# Mutational analysis of a nanobody designed against a PadR domain

The surface covered by the nanobody was largely helical, combining an aromatic patch with a stretch rich in acidic side chains. It belonged to a PadR N-terminal domain-containing transcription regulator from Eubacteriales.

Target sequence: MTLPLSAPMLDLLVLSVIAEEDAYGYQIGRIIKRASATMKDSALYPILKRLQENHFVETYDRQFQGRNRKYYTITDAGRQYLAELTEEWERYRTVVDDIVKGGNLS

Starting nanobody (VHH) sequence: QVQLVESGGGMVQPGGSLRLSCAASGFTFSDYSMSWVRRAPGKGPEWVSTIGWRDGKKNYADSVKGRFTISRDNAKNTLYLQMNSLKPEDTALYYCAALSVLYGTLHWGQGTQVTVSS

The predicted pose of the binder on its target:
């Protein structure tokens, strides 16, 4: 059993992958499953759809390995959202580490 | 319904000043980072300034630093942009944008026109 990921954390992971290099859904899913082993394709595509509807990513068609694939590319708005998600993650990580290490009760 | 309504645009001579407002409704304003984005004729969108939701940190594009001041009033659900020392190159349609990492949402206003000319 793994710890569940919140919606903002999933957005962080998905956008981080796409910001590194344009990708199609299978490629994104493969990488995300490293952090969320229970991630299903049925959960990934609604995330991608929402990111596109909010203009954080755009799509284009490209031939790859003889197949037409729908690629995702990050927008300027998406890079701004990713930057804010990264900042929130750093803050979250610090707070969680402080609590887990103990010494919060005097 | 979510609404962002910009106002305060107009015509002004070079060196003049304008103050833009963006009235927000239909969402929890204090949960959103707020930005100004402008679109000059024949150009794509250009980020101008952002004010953070958590700590109110302000950031500016190099082209406007020292001339523009972003601020917000969470009690009035209003975002502001004070524009001083205006130049012809500041002529653009100015949009208000609201972004939340809590909800993963981006909202846009309709824009207010700023024209700087003799």

All structures and binding outcomes described here were computed, and none was measured in the laboratory. Residues are numbered sequentially along each chain, without an antibody numbering scheme. Each variant was made from, and compared with, the best design at that point, termed the baseline. Mutations always refer to the binder.

## 1. L102->M + T105->Y

In CDR3, L102 had no persistent contact with the target, while T105 only grazed target N54 and F56. Scoring of L102->M + T105->Y placed its predicted binding below the baseline. The variant could not be positioned reliably, so contacts offered no explanation, and neither mutation could be blamed individually.

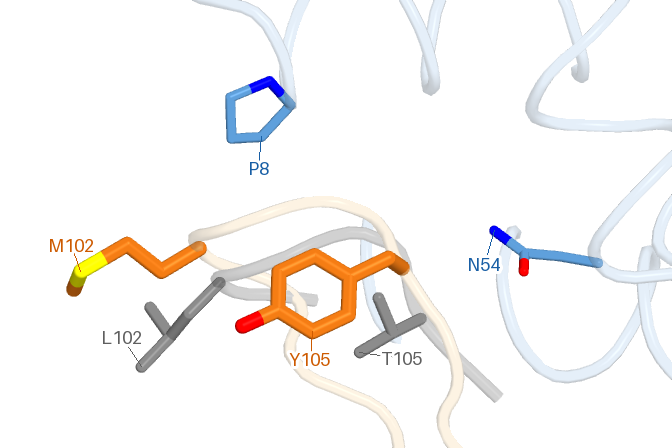
L102->M + T105->Y is shown with target P8 and N54, with old side chains in gray, new ones in orange and target residues in blue. Throughout, dashed lines are the polar contacts of just the one model drawn; the discussion ignores those that don't recur across predictions.

## 2. G104->S

The backbone of G104, in CDR3, formed a hydrogen bond with target N54. When the G104->S variant was assessed, its modelled binding was weaker than that of the baseline. No dependable binding geometry emerged, leaving the fate of that hydrogen bond unknown. The starting design remained the baseline.

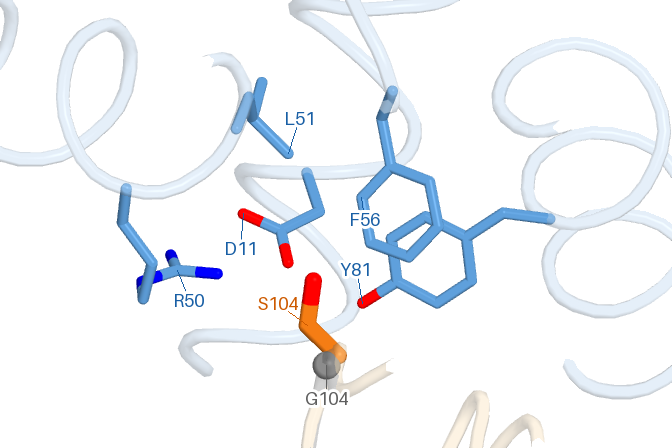
G104->S is overlaid on the baseline pose beside target D11, R50, L51, F56 and Y81.

## 3. G52->Y + G104->R

This variant replaced G52 in CDR2, which had no lasting contact, and G104, whose backbone bonded to target N54. The predicted affinity of G52->Y + G104->R was far higher than that of the baseline, and both mutations were carried forward.

Y52 rested against target E84. R104 formed a salt bridge with target D11 and lay against A7, P8, R50 and Y81, while binder framework residue W47 gained contact with target A77. Arginine carries its charge at the end of a long side chain, and the added packing and charge pairing plausibly outweighed repulsion from the nearby target R50. The contributions of the two mutations were not separated.

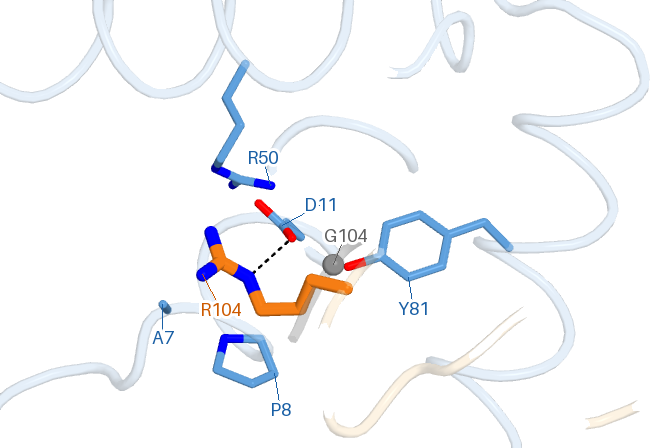
G104->R is shown among target A7, P8, D11, R50 and Y81.

## 4. R54->Q + R104->Y

Binder R54, in CDR2, formed a salt bridge with target E88 and lay against target R91 despite their like charges; R104 paired with target D11. With R54->Q + R104->Y, the predicted interaction was severely undermined. No reliable complex was obtained. Both replacements are neutral, so the loss of charge pairing was a likely cause, although either site could have dominated.

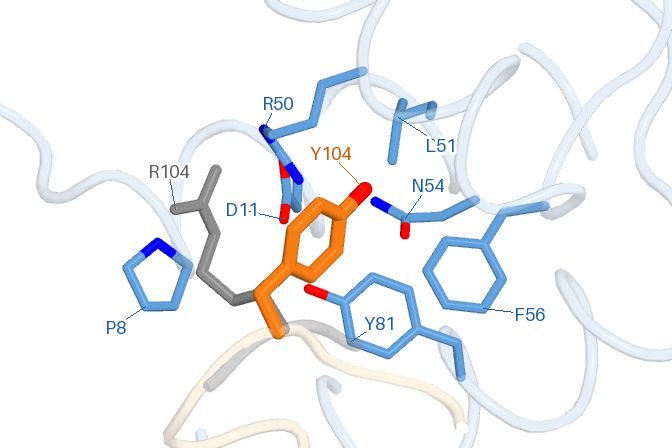
R104->Y is overlaid on the baseline pose near target P8, D11, R50, N54 and Y81.

## 5. Y52->S + R54->S

Within CDR2, Y52 contacted target E84, and R54 engaged target E88 and R91. Computational scoring put Y52->S + R54->S far below the baseline. The variant's placement on the target was uncertain. Serine is short and uncharged, and probably could reproduce neither the packing of tyrosine nor the salt bridge of arginine.

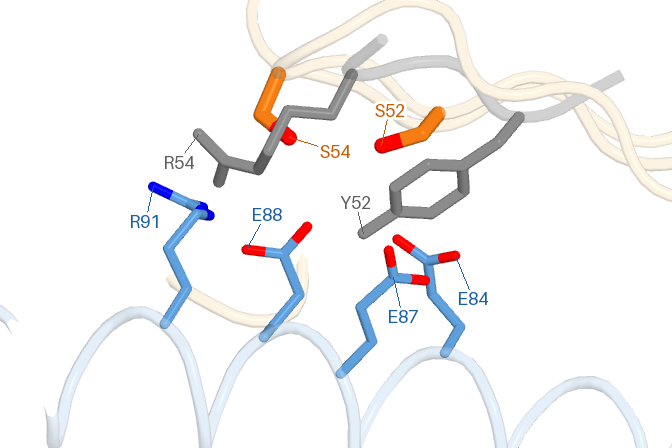
Y52->S + R54->S is shown with target E84, E87, E88 and R91.

## 6. R54->W

Here the only residue changed was R54, the partner of target E88 and neighbour of target R91. Binding of the R54->W variant was predicted to be much weaker than that of the baseline. Although no trustworthy structure resulted, this single mutation suggested that bulk could not substitute for a positive charge facing target E88.

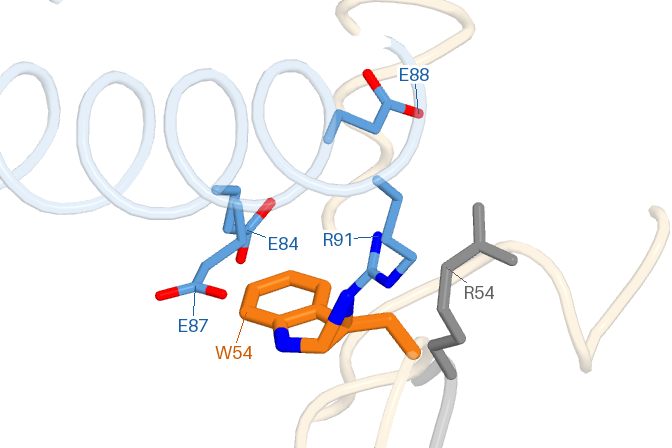
R54->W is shown beside target E84, E87, E88 and R91.

## 7. V101->S

V101, in CDR3, sat against target Y81, E84, L85 and E88, along one face of a helix. The computed affinity of V101->S was far lower than that of the baseline. The modelling settled on no clear arrangement. Exchanging a branched, nonpolar side chain for a small hydroxyl-bearing one probably removed hydrophobic packing against target Y81 and L85.

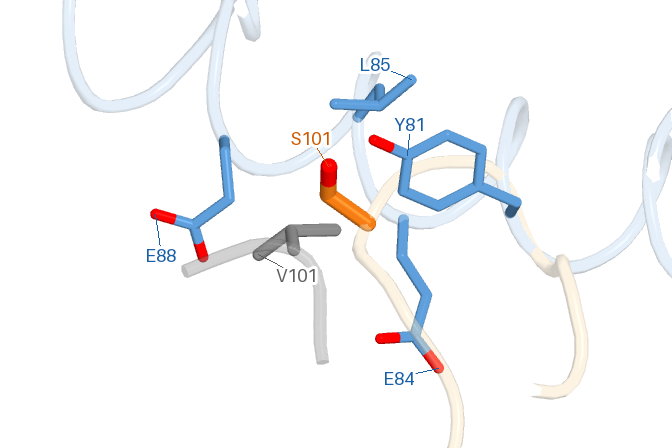
V101->S is superimposed on the baseline pose with target Y81, E84, L85 and E88.

## 8. Y52->K + K57->E

Y52 lay against target E84, whereas K57, also in CDR2, made no consistent contact. Owing to Y52->K + K57->E, the modelled interaction was reinforced, and this variant became the baseline.

K52 preserved the contact with target E84 and added a salt bridge to target E87. Lysine appeared well suited to this acidic helix, since its methylene groups can pack while its amine pairs with a carboxylate. E57 brought a negative charge close to the same E87, a potential penalty. The new salt bridge was therefore the more obvious explanation, but neither mutation was tested alone.

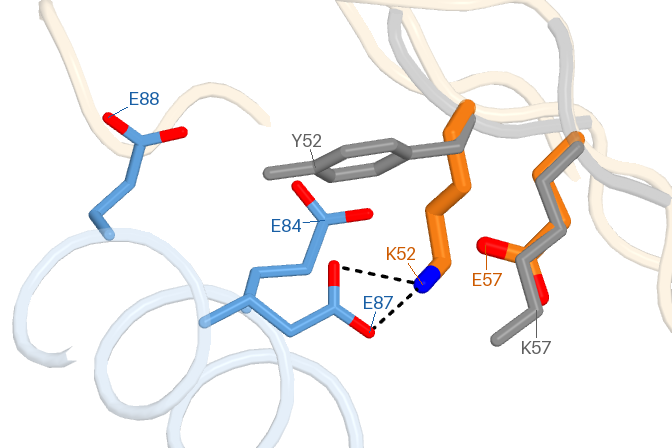
Y52->K + K57->E is shown with target E84, E87 and E88.

## 9. R54->W + L106->M

R54 still paired with target E88, and L106 in CDR3 rested on target F56. Scoring placed the predicted binding of R54->W + L106->M far below the baseline. W54 touched target E84 and R91, M106 reached target A77 as well as F56, and binder K52 gained a salt bridge to target E84. These additions apparently did not compensate for losing the pairing with E88.

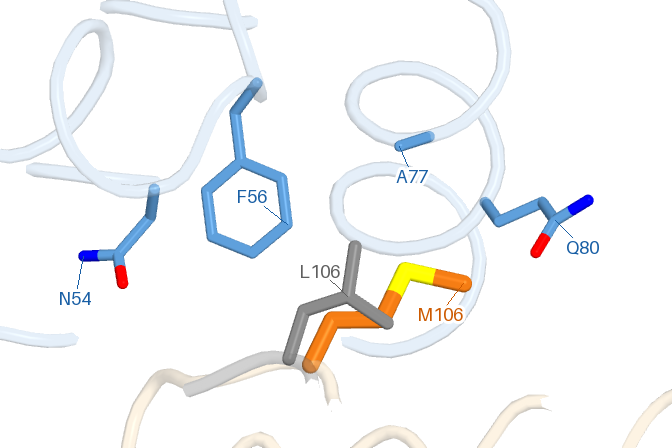
L106->M is shown with target N54, F56, A77 and Q80.

## 10. R54->W + D55->N

R54, which engaged target E88 and R91, was changed together with D55, which had no stable target contact. On assessment, the R54->W + D55->N variant had much weaker predicted binding than the baseline. No convincing bound structure was found. Removing an adjacent negative charge preserved the net charge of the loop, but presumably could not replace a directly positioned salt bridge.

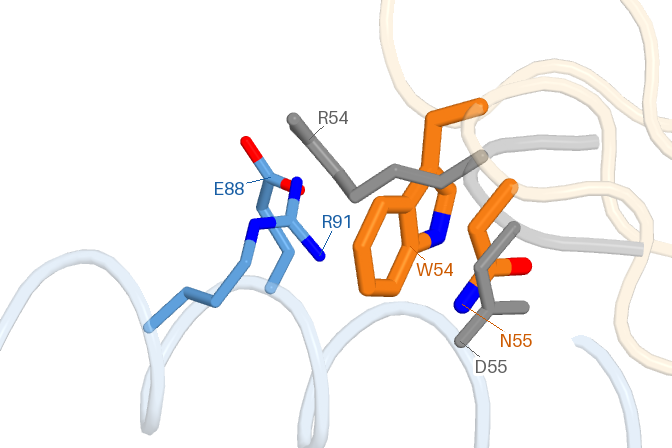
R54->W + D55->N is shown near target E88 and R91.

## 11. W53->V + R54->W

W53 only brushed target E84 and E88, while R54 formed its salt bridge to E88. Relative to the baseline, the expected affinity of W53->V + R54->W was far lower. V53 made no sustained contact, and W54 retained only the packing against target R91. Shrinking the neighbouring residue thus did not rescue tryptophan, consistent with the missing charge being the main problem.

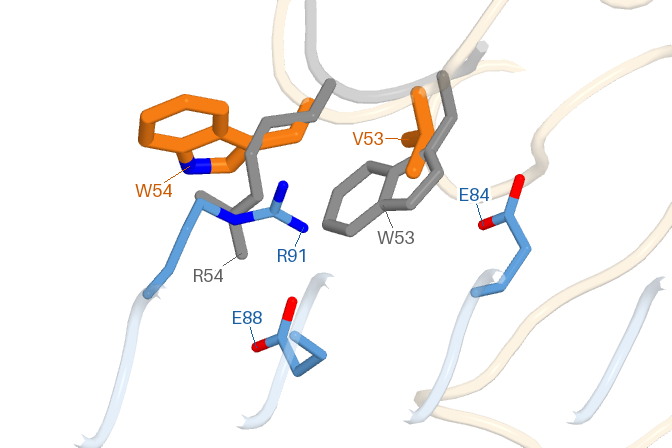
W53->V + R54->W is shown with target E84, E88 and R91.

## 12. L106->M

L106, which contacted target F56, was next mutated alone. With L106->M, the predicted interaction was essentially undisturbed, and the baseline kept its leucine. M106 touched target F56 and A77, so a flexible hydrophobic side chain seemed acceptable, although its extra reach brought no evident benefit. This result pointed to R54->W as the source of the loss in variant 9.

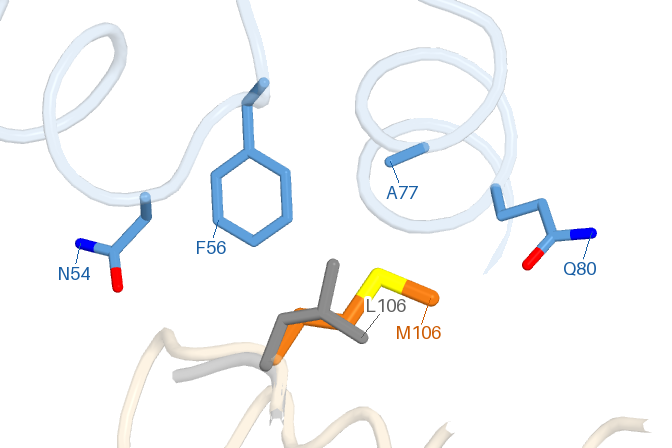
L106->M is shown beside target N54, F56, A77 and Q80.

## 13. R54->W

The single replacement of R54, the partner of target E88, was repeated in the baseline containing K52 and E57. Scoring of R54->W put its modelled binding far below that baseline. The complex could not be modelled with confidence. The nearby lysine, paired with target E87, apparently did not make the arginine dispensable.

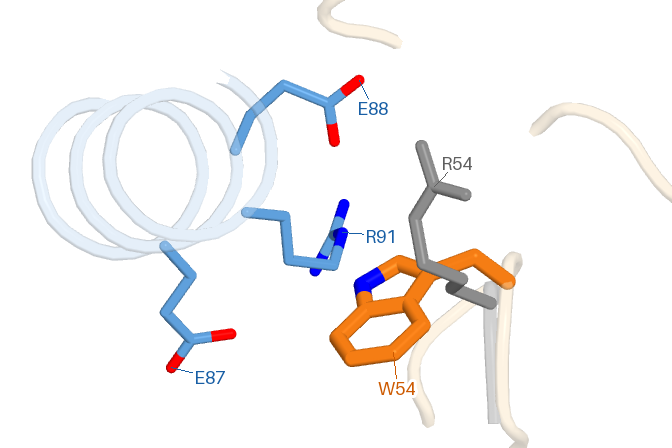
R54->W is shown with target E87, E88 and R91.

## 14. R104->W

R104 paired with target D11 and lay against target A7, P8, R50 and Y81. Binding of the R104->W variant was computed to be much weaker than that of the baseline.

W104 contacted target A7, P8, D11 and R50 and formed hydrogen bonds with D11 and Y81. Elsewhere, binder P45 met target H55 and binder L106 met target N54, but binder L99 lost its contacts with target F56 and Q80. A neutral hydrogen bond was probably a poor substitute for the salt bridge, and the rigid ring may also have shifted the rest of CDR3.

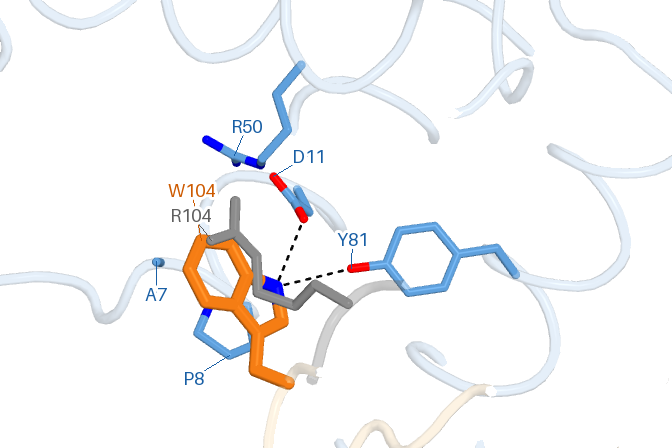
R104->W is shown among target A7, P8, D11, R50 and Y81.

## 15. R54->W + K58->I

This variant changed R54, which contacted target E88 and R91, and K58, a CDR2 residue with no regular target contact. The predicted affinity of R54->W + K58->I was lower than that of the baseline. W54 leaned on target R91 without a salt bridge, I58 found no steady partner, and binder V101 lost contact with target E88. The decline was smaller than in the other R54->W variants, a difference the contacts did not explain.

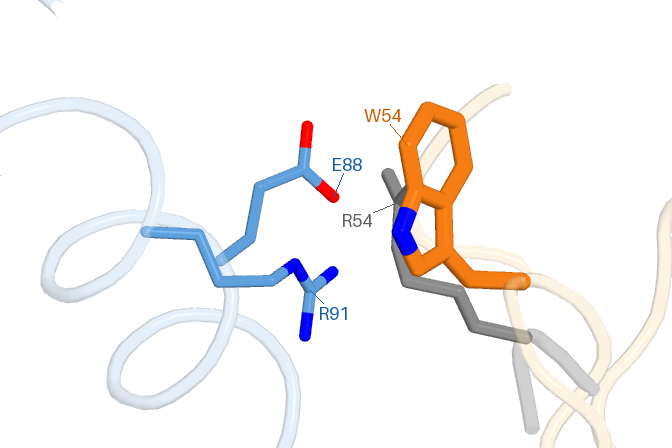
R54->W is shown next to target E88 and R91.

## 16. L106->I

L106, resting on target F56, was exchanged for its isomer. As a result of L106->I, the computed interaction was reinforced, and the mutation entered the baseline. I106 contacted the same target residue, so its partners alone did not account for the gain. Isoleucine branches closer to the backbone than leucine or methionine, which may have steadied the loop or improved the fit against the aromatic ring.

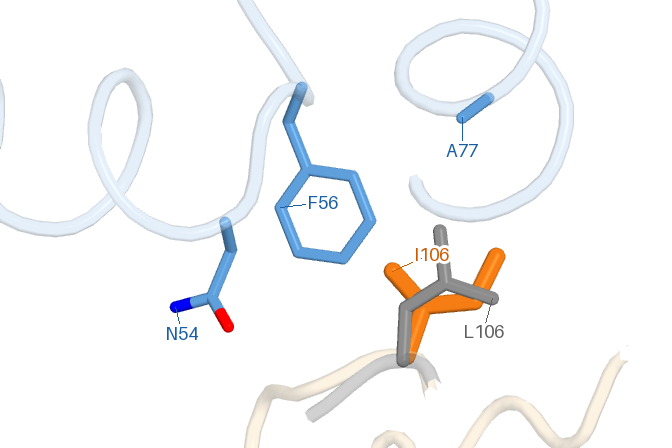
L106->I is shown with target N54, F56 and A77.

## 17. R104->M + T105->Y

In this baseline, R104 retained its salt bridge to target D11 and its surrounding packing, and T105 formed a hydrogen bond with target N54. Scoring placed R104->M + T105->Y far below the baseline in predicted binding. No reliable orientation was identified. Methionine cannot form a salt bridge and tyrosine may have disrupted the hydrogen bond, so either mutation could have contributed.

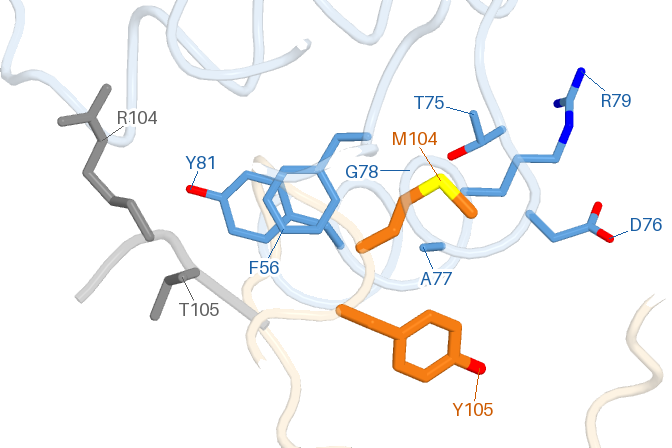
R104->M + T105->Y is overlaid on the baseline pose near target F56, D76, A77 and Y81.

## The preferred design and the requirements of the target

The best design was variant 16, whose predicted binding was far stronger than that of the starting nanobody. It differed from the start by G52->K + K57->E + G104->R + L106->I, and its interface was modelled with confidence.

Final sequence: QVQLVESGGGMVQPGGSLRLSCAASGFTFSDYSMSWVRRAPGKGPEWVSTIKWRDGEKNYADSVKGRFTISRDNAKNTLYLQMNSLKPEDTALYYCAALSVLYRTIHWGQGTQVTVSS

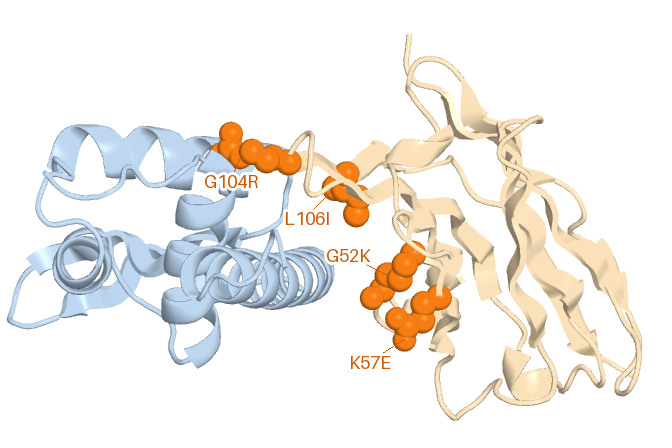
The whole final complex is shown with the target in pale blue, the binder in pale orange and side chains that differ from the start as orange spheres.

The predictions favored long, positively charged binder side chains opposite the target's carboxylates: K52 facing E87, R54 facing E88 and R104 facing D11. Both arginines were preferred even though each lay near a target arginine. They also favored branched hydrophobic packing, with binder V101 against target Y81 and L85, and binder I106 against target F56. Further contacts came from binder L99 and W47, packed around target Q80, and from hydrogen bonds linking binder S33, T105 and the Y103 backbone to target E84, N54 and R50, respectively, although none of these was tested in isolation.

The changes to avoid, according to the predictions, were neutral replacements at binder positions 54 and 104, even large aromatic ones, and a small polar residue at position 101. On this surface, well-placed complementary charge appeared to matter more than added bulk.